Point mutations in a minibinder against a Trueperella amidase domain-containing protein

The target was an amidase domain-containing protein from Trueperella: MLRFFLSSRSAVVPFSATPGIDGSSFSLTRANNYAKRWAYSHNPQYEYYAGRDCANFLSQIMKAGGFKENAVWSYRAGNPTHSWSVANGLANRFGVTRKTTSLTTFTSRAVVGRPVALYNNTRIYHVGYVMGKSGSSSYHGVSYRPLTIAQHTDGYYGSMDGGAARRWRDQGRWVTP

The starting minibinder was: MTEFERADQRLTRAIREYDREKGRTPGSPLRRRIRRELIEKTMGADDAEALAALEAAERRMRRLLAE

In silico complex, binder last:
């Protein structure tokens, strides 16, 4: 019985690997285009939660990519669901639950086209969208694969390796799928 | 579906009922504030705290609906 799933198998997006939320039509191109379009601003078709917009933005990215809204993950003006609008709720709904303090493990496990998160103590307080993952690099002697991350609060997209997401390297408390 | 998601759905329904009864004014300042306050209260909260906040918000919406 052969079992393998390498992190480099980018052609195999876990189909509906997110329990209870349909991502079978997900397009990385559409999601990444949305992330780039709105990382430094906000889409006026949605409310903007100043200082607390990370999950709301990430949910918009996933929706633009093709994830289908349902009873537990959806947006209505003034009435988003908890998993749409709150980092811990979004992370749990999308299966972003494996904590690590290792940069190597974090960037190895991270999945392009999916969320990652930051935790403090045991609580998830921030989420970001993984737009891409490059080959191996080194940071203070630690091997890792720099991610390109889009997020709100603060709003940006860019590489962990010398780019806008560089502070993600130093967080030390990460969560992946 | 989790207990959170069930509680959140009850709140969603209560908000819709409020909007319907009070004249279809989506995004009223009070209604928007309740959801925004909930987002602030539950950001970083543990599961018990978040559930309590969701249930308190539903009770508040139900009281406003009943007046």

However plausible they seem, all structures and binding outcomes here were computed, not measured.

Mutant 1. The mutation p.Arg36Ile replaced a helix 2 arginine that formed a salt bridge with target Glu47 and lay against target Tyr49. Given this change, the model expected essentially unaltered binding. Ile36 made no lasting contact with the target, which suggested that the arginine's interactions were dispensable. The starting design remained the incumbent, the best design so far.

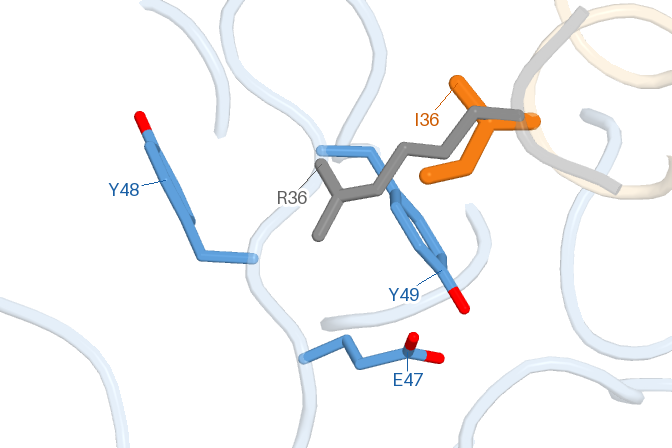
The p.Arg36Ile site with target Glu47, Tyr48 and Tyr49, showing the old side chain in gray, the new one in orange and target residues in blue. These views use one predicted model apiece and draw its polar contacts as dashes; the discussion ignores those that don't recur across predictions.

Mutant 2. In helix 1, p.Asp8Glu lengthened an aspartate that touched target Thr81 and His82 and hydrogen-bonded to the His82 backbone. The mutation was predicted to hurt binding severely. No reliable bound arrangement emerged. Since the charge was preserved, the backbone bond probably depended on aspartate's shorter reach.

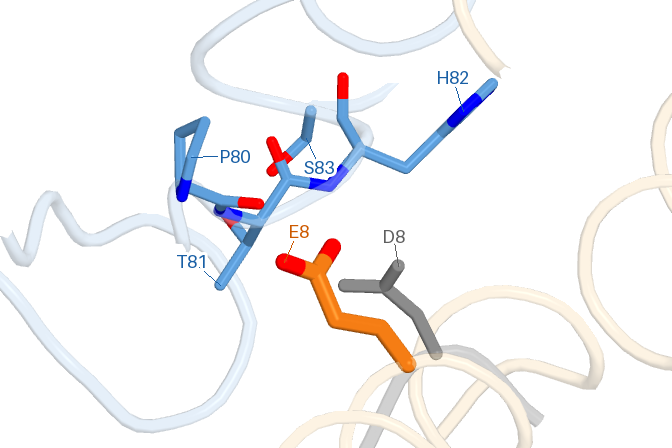
The p.Asp8Glu mutant laid onto the incumbent's pose, with target Thr81 and His82.

Mutant 3. The mutation p.Ile39Leu altered a helix 2 residue nestled against target Tyr49, Ser85 and Val86. Predicted engagement with the target faded. Leu39 kept Tyr49 and Ser85 but traded Val86 for target Arg52, while binder Thr42 lost touch with target His82. Moving the side chain's branch point apparently disturbed the fit.

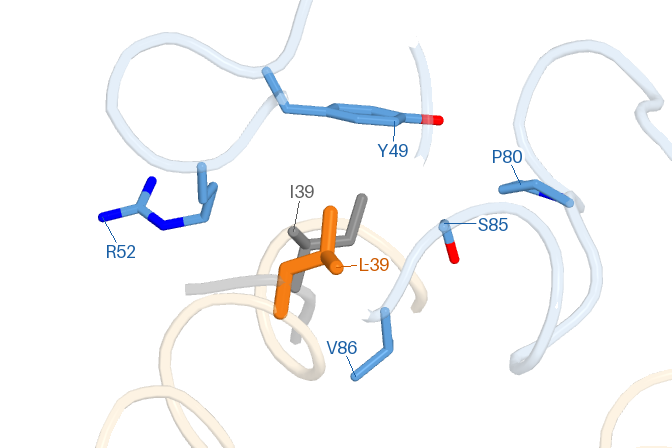
The p.Ile39Leu site with target Tyr49, Arg52, Ser85 and Val86.

Mutant 4. With p.Asp8His, an imidazole ring replaced the carboxylate bonded to the backbone of target His82. This binder fell far below the incumbent in predicted binding. It could not be placed with confidence, perhaps because the bulkier ring could not reproduce aspartate's hydrogen-bond geometry.

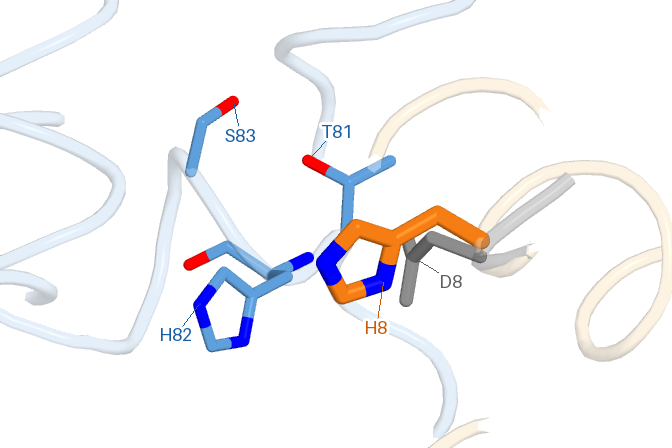
The p.Asp8His mutant laid onto the incumbent's pose, with target Thr81, His82 and Ser83.

Mutant 5. Here p.Asp8Lys was examined, reversing the charge beside target Thr81 and His82. Computed binding was greatly diminished, and the model settled on no dependable complex. Lysine's long, positive side chain cannot accept a hydrogen bond from a backbone amide, which was aspartate's likely role.

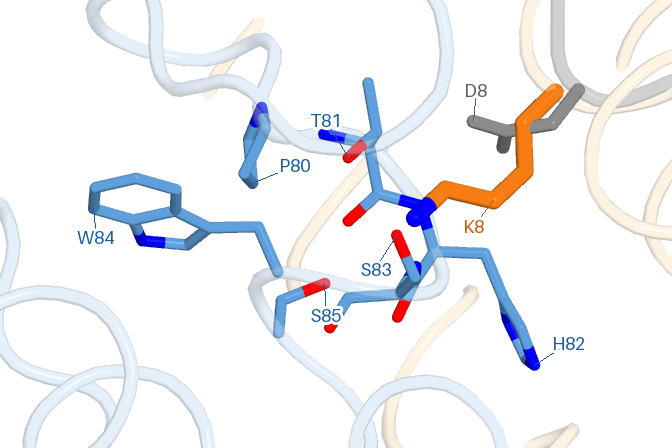
The p.Asp8Lys mutant laid onto the incumbent's pose, with target Pro80 through Ser85.

Mutant 6. In helix 1, p.Gln9Leu replaced a glutamine that only grazed target Ala71 and Val72. Given leucine there, the model expected greatly improved binding. Leu9 settled against both residues, and its nonpolar side chain probably covered this hydrophobic patch better than a polar amide could. This mutant became the incumbent.

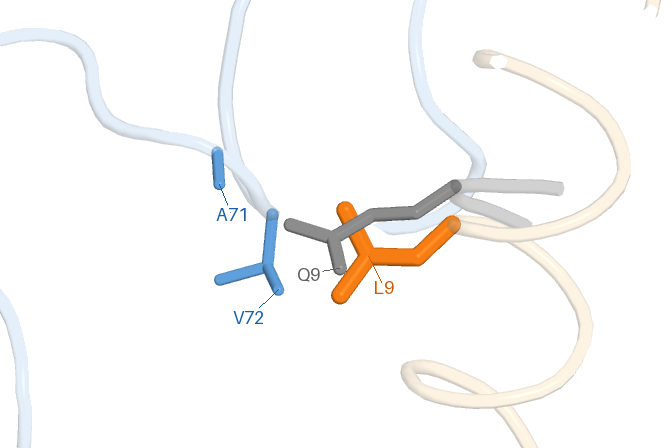
The p.Gln9Leu site with target Ala71 and Val72.

Mutant 7. Next came p.Ile39Phe, at an isoleucine that now rested against target Tyr49, Arg52 and Ser85. It hurt predicted binding badly. The binder's placement became uncertain, plausibly because the rigid aromatic ring was too large for the space.

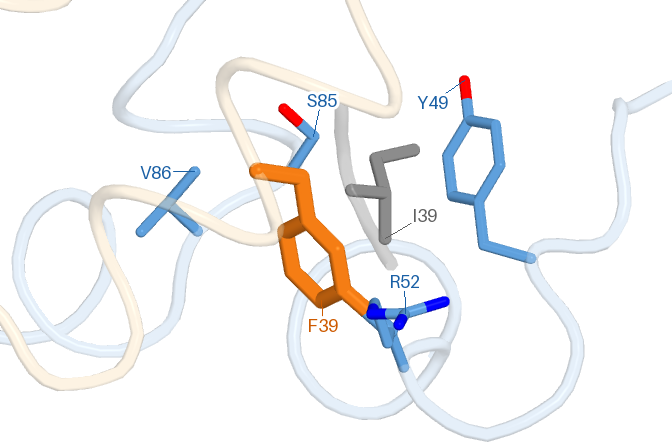
The p.Ile39Phe site with target Tyr49, Arg52, Ser85 and Val86.

Mutant 8. The mutation p.Met43Glu replaced a helix 2 methionine lying against target Arg52. Modelled engagement intensified. Glu43 kept that contact and added a salt bridge to Arg52, so a polar residue probably suited these charged surroundings better. Elsewhere, binder Glu5 reached target Ser83 and binder Arg32 reached target Glu47 and Gly78, while binder Ile15, Arg31 and Arg35 gave up contacts with target Gly78 or Asn79. The new incumbent carried both Leu9 and Glu43.

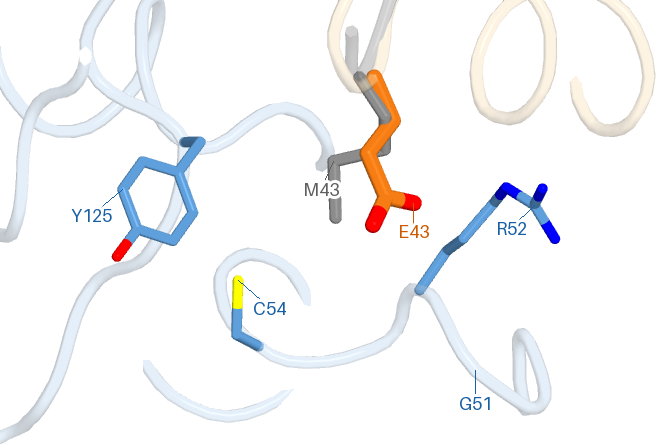
The p.Met43Glu site with target Arg52, Cys54 and Tyr125.

Mutant 9. In helix 2, p.Arg35Thr removed an arginine that ran along target Asn79, Pro80 and Thr81, hydrogen-bonding to Asn79 and the Pro80 backbone. This binder was predicted to underperform the incumbent by a wide margin. Thr35 touched target Tyr49 and Pro80 but made neither bond, probably for lack of reach. Binder Glu5 and Arg32 also lost contact with target Ser83 and Gly78, respectively.

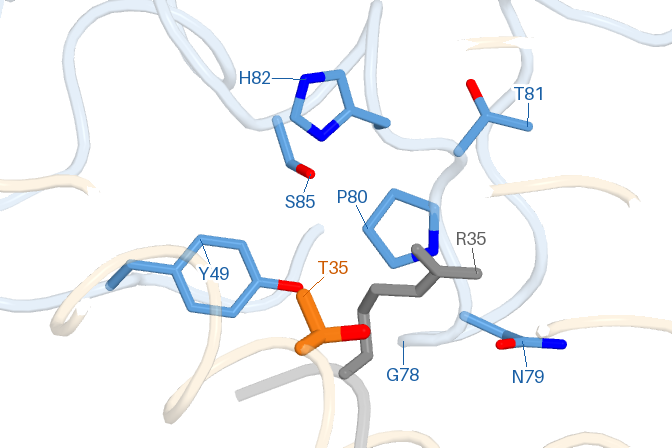
The p.Arg35Thr site with target Tyr49, Asn79, Pro80 and Thr81.

Mutant 10. Here p.Arg35Met was examined, putting a long, uncharged chain in place of the arginine bonded to target Asn79 and Pro80. Predicted binding was sharply diminished. No trustworthy complex resulted, suggesting that length was not enough without arginine's hydrogen-bond donors.

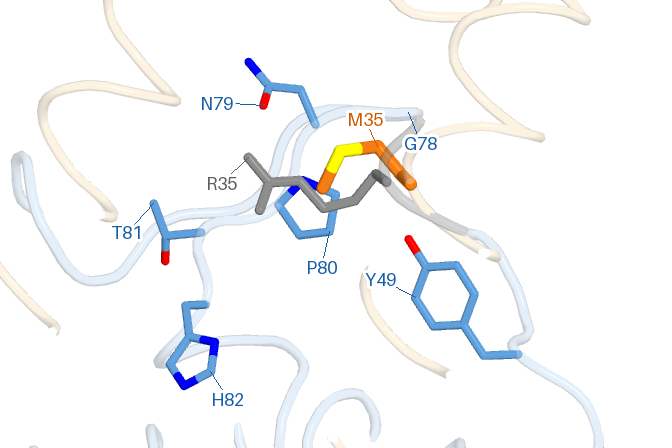
The p.Arg35Met site with target Asn79, Pro80 and Thr81.

Mutant 11. In helix 3, p.Ala50Tyr enlarged an alanine that just brushed target Arg123. Given this mutation, the model expected much weaker binding. Tyr50 lay against target His82 and hydrogen-bonded to it, and binder Thr42 and Asp47 gained contacts with target Val86 and Arg123. However, binder Leu54 lost His82 and binder Glu5 lost target Ser83. The ring may have displaced better packing, although the contacts did not explain so large a drop.

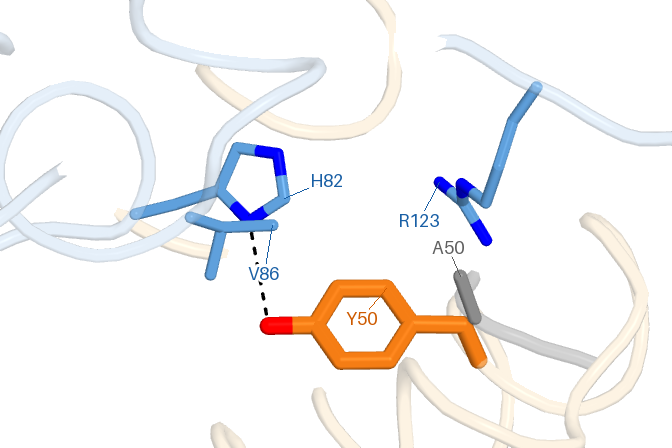
The p.Ala50Tyr site with target His82, Val86 and Arg123.

Mutant 12. The next case, p.Arg35Tyr, put an aromatic ring where arginine had followed the target loop from Asn79 to Thr81. It was computed to hurt binding greatly, and left no credible pose. Tyrosine can donate a hydrogen bond, but its rigid ring presumably could not position the donor as arginine did.

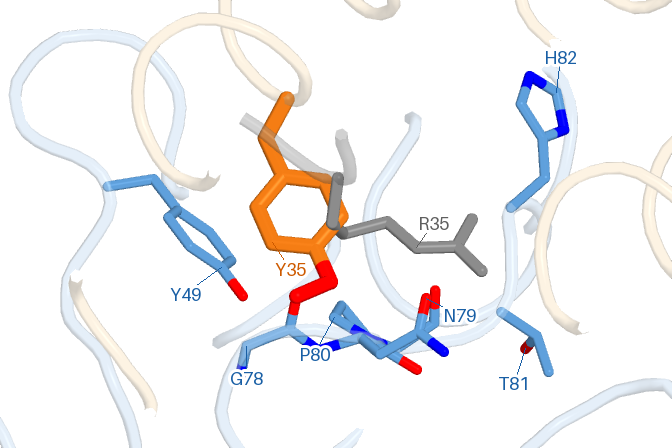
The p.Arg35Tyr site with target Asn79, Pro80 and Thr81.

Mutant 13. The mutation p.Ala45Asp changed a binder loop residue whose backbone hydrogen-bonded to target Arg123. Predicted engagement weakened. Asp45 kept that bond without forming a salt bridge of its own. Binder Arg31 and Asp47 gained bonds to target Ala77 and Arg123, while binder Glu5 and Ile39 parted from target Ser83 and Arg52. These mixed changes offered no clear explanation.

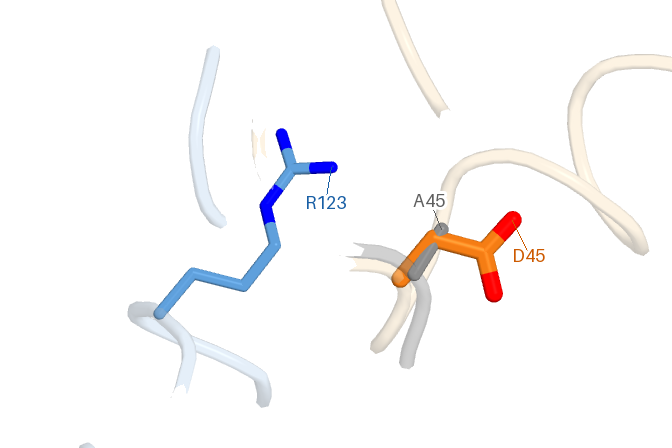
The p.Ala45Asp site with target Arg123.

Mutant 14. In helix 3, p.Leu54Tyr replaced a leucine resting on target His82. This binder roughly matched the incumbent in predicted binding and was not kept. Tyr54 retained the contact and added a hydrogen bond to His82. Among other shifts, binder Asp47 paired with target Arg123, but binder Glu5 and Asp8 lost target Ser83 and Thr81, so gains and losses may have cancelled.

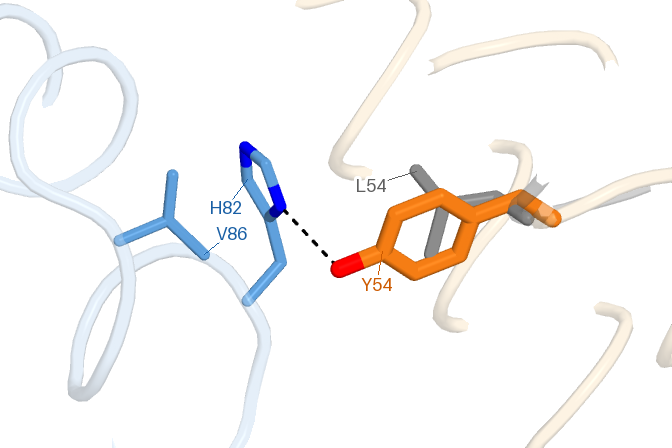
The p.Leu54Tyr site with target His82 and Val86.

Mutant 15. Here p.Glu40Asp was examined, shortening a helix 2 glutamate that leaned on target Arg52. Modelled binding was essentially unaffected, and the incumbent stayed. Asp40 scarcely reached Arg52, implying that this packing contributed little.

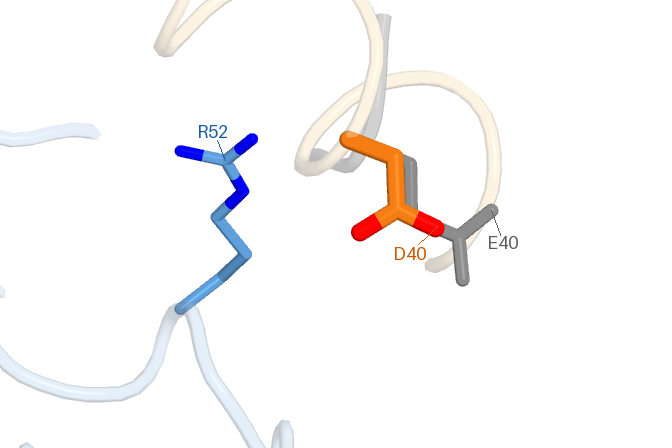
The p.Glu40Asp site with target Arg52.

Mutant 16. With p.Arg35Gln, a neutral amide replaced the guanidinium group of the arginine bonded to target Asn79 and Pro80. Given glutamine, the model expected far poorer binding and found no convincing placement. A shorter, uncharged donor apparently could not stand in for arginine.

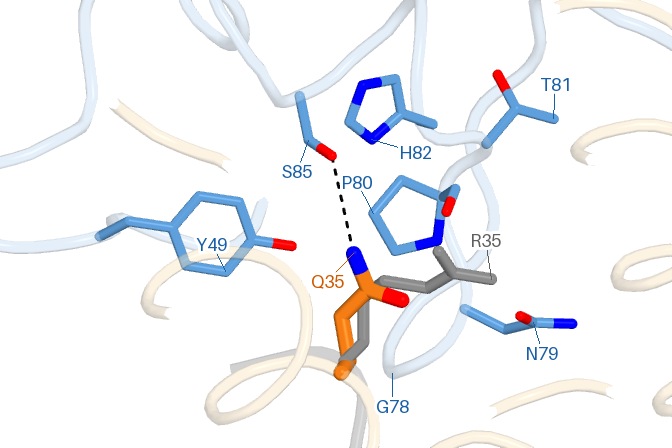
The p.Arg35Gln site with target Asn79, Pro80 and Thr81.

Mutant 17. Then came p.Arg31Thr, at a helix 2 arginine that only skimmed target Asn79. It helped predicted binding. Thr31 hydrogen-bonded to Asn79, while binder Arg35 released that residue and binder Phe4 lost target His82. A short hydroxyl-bearing side chain may have held Asn79 at less cost in flexibility than an arginine. Thr31 joined Leu9 and Glu43 in the incumbent.

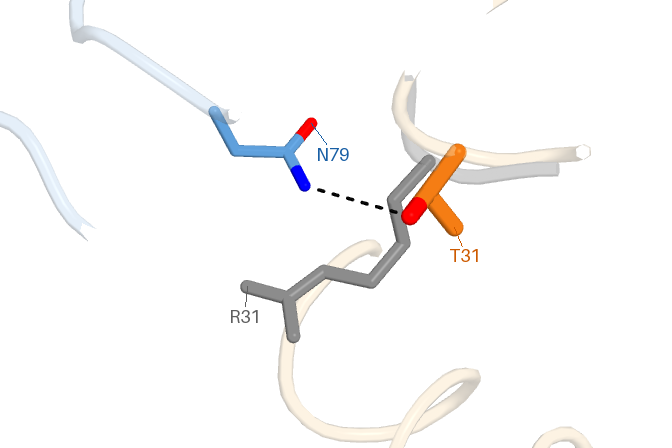
The p.Arg31Thr site with target Asn79.

Mutant 18. The mutation p.Glu43Ser shortened a glutamate that still lay against target Arg52, though now without the salt bridge. Predicted engagement remained about steady, and Glu43 was retained. Ser43 made only glancing contact with target Arg52 and Val86, while binder Arg16 gained target Arg76 and binder Glu40 lost Arg52. The earlier gain at this position may therefore have owed more to replacing methionine with a polar residue than to charge pairing.

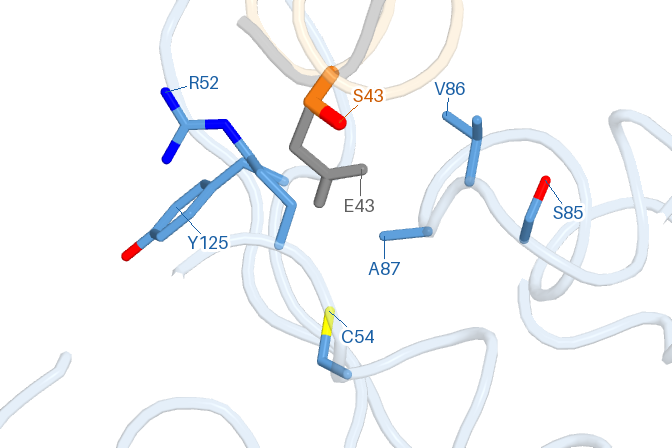
The p.Glu43Ser site with target Arg52 and Val86.

The best design overall carried p.Gln9Leu, p.Arg31Thr and p.Met43Glu, had a confidently modelled interface and was predicted to bind far better than the start: MTEFERADLRLTRAIREYDREKGRTPGSPLTRRIRRELIEKTEGADDAEALAALEAAERRMRRLLAE

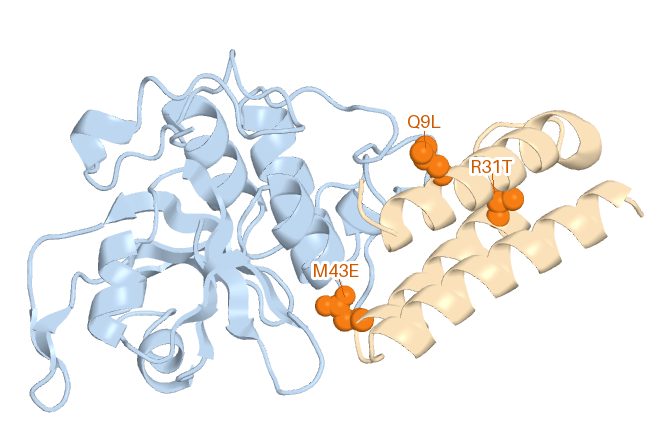
The whole final complex, with the target in pale blue, the binder in pale orange and side chains that differ from the start as orange spheres.

Against this target, the predictions favored a binder that held the backbone of target Pro80 and His82 through Arg35 and Asp8, respectively. Every replacement tried at either binder position was heavily penalized, even glutamate for aspartate. They also favored a hydrophobic leucine at binder position 9 against target Ala71 and Val72, a small hydrogen-bonding threonine at 31 beside target Asn79, and isoleucine at 39 against target Tyr49 and Ser85. At 43, near target Arg52, they preferred a polar residue, with glutamate and serine about equal.

Binder positions 36, 40 and 54 each tolerated the one substitution tried. The predictions disfavored aromatic bulk at 39 or 50 most strongly among the remaining changes, followed by leucine at 39 and aspartate at 45. An added hydrogen bond or salt bridge did not by itself ensure better predicted binding.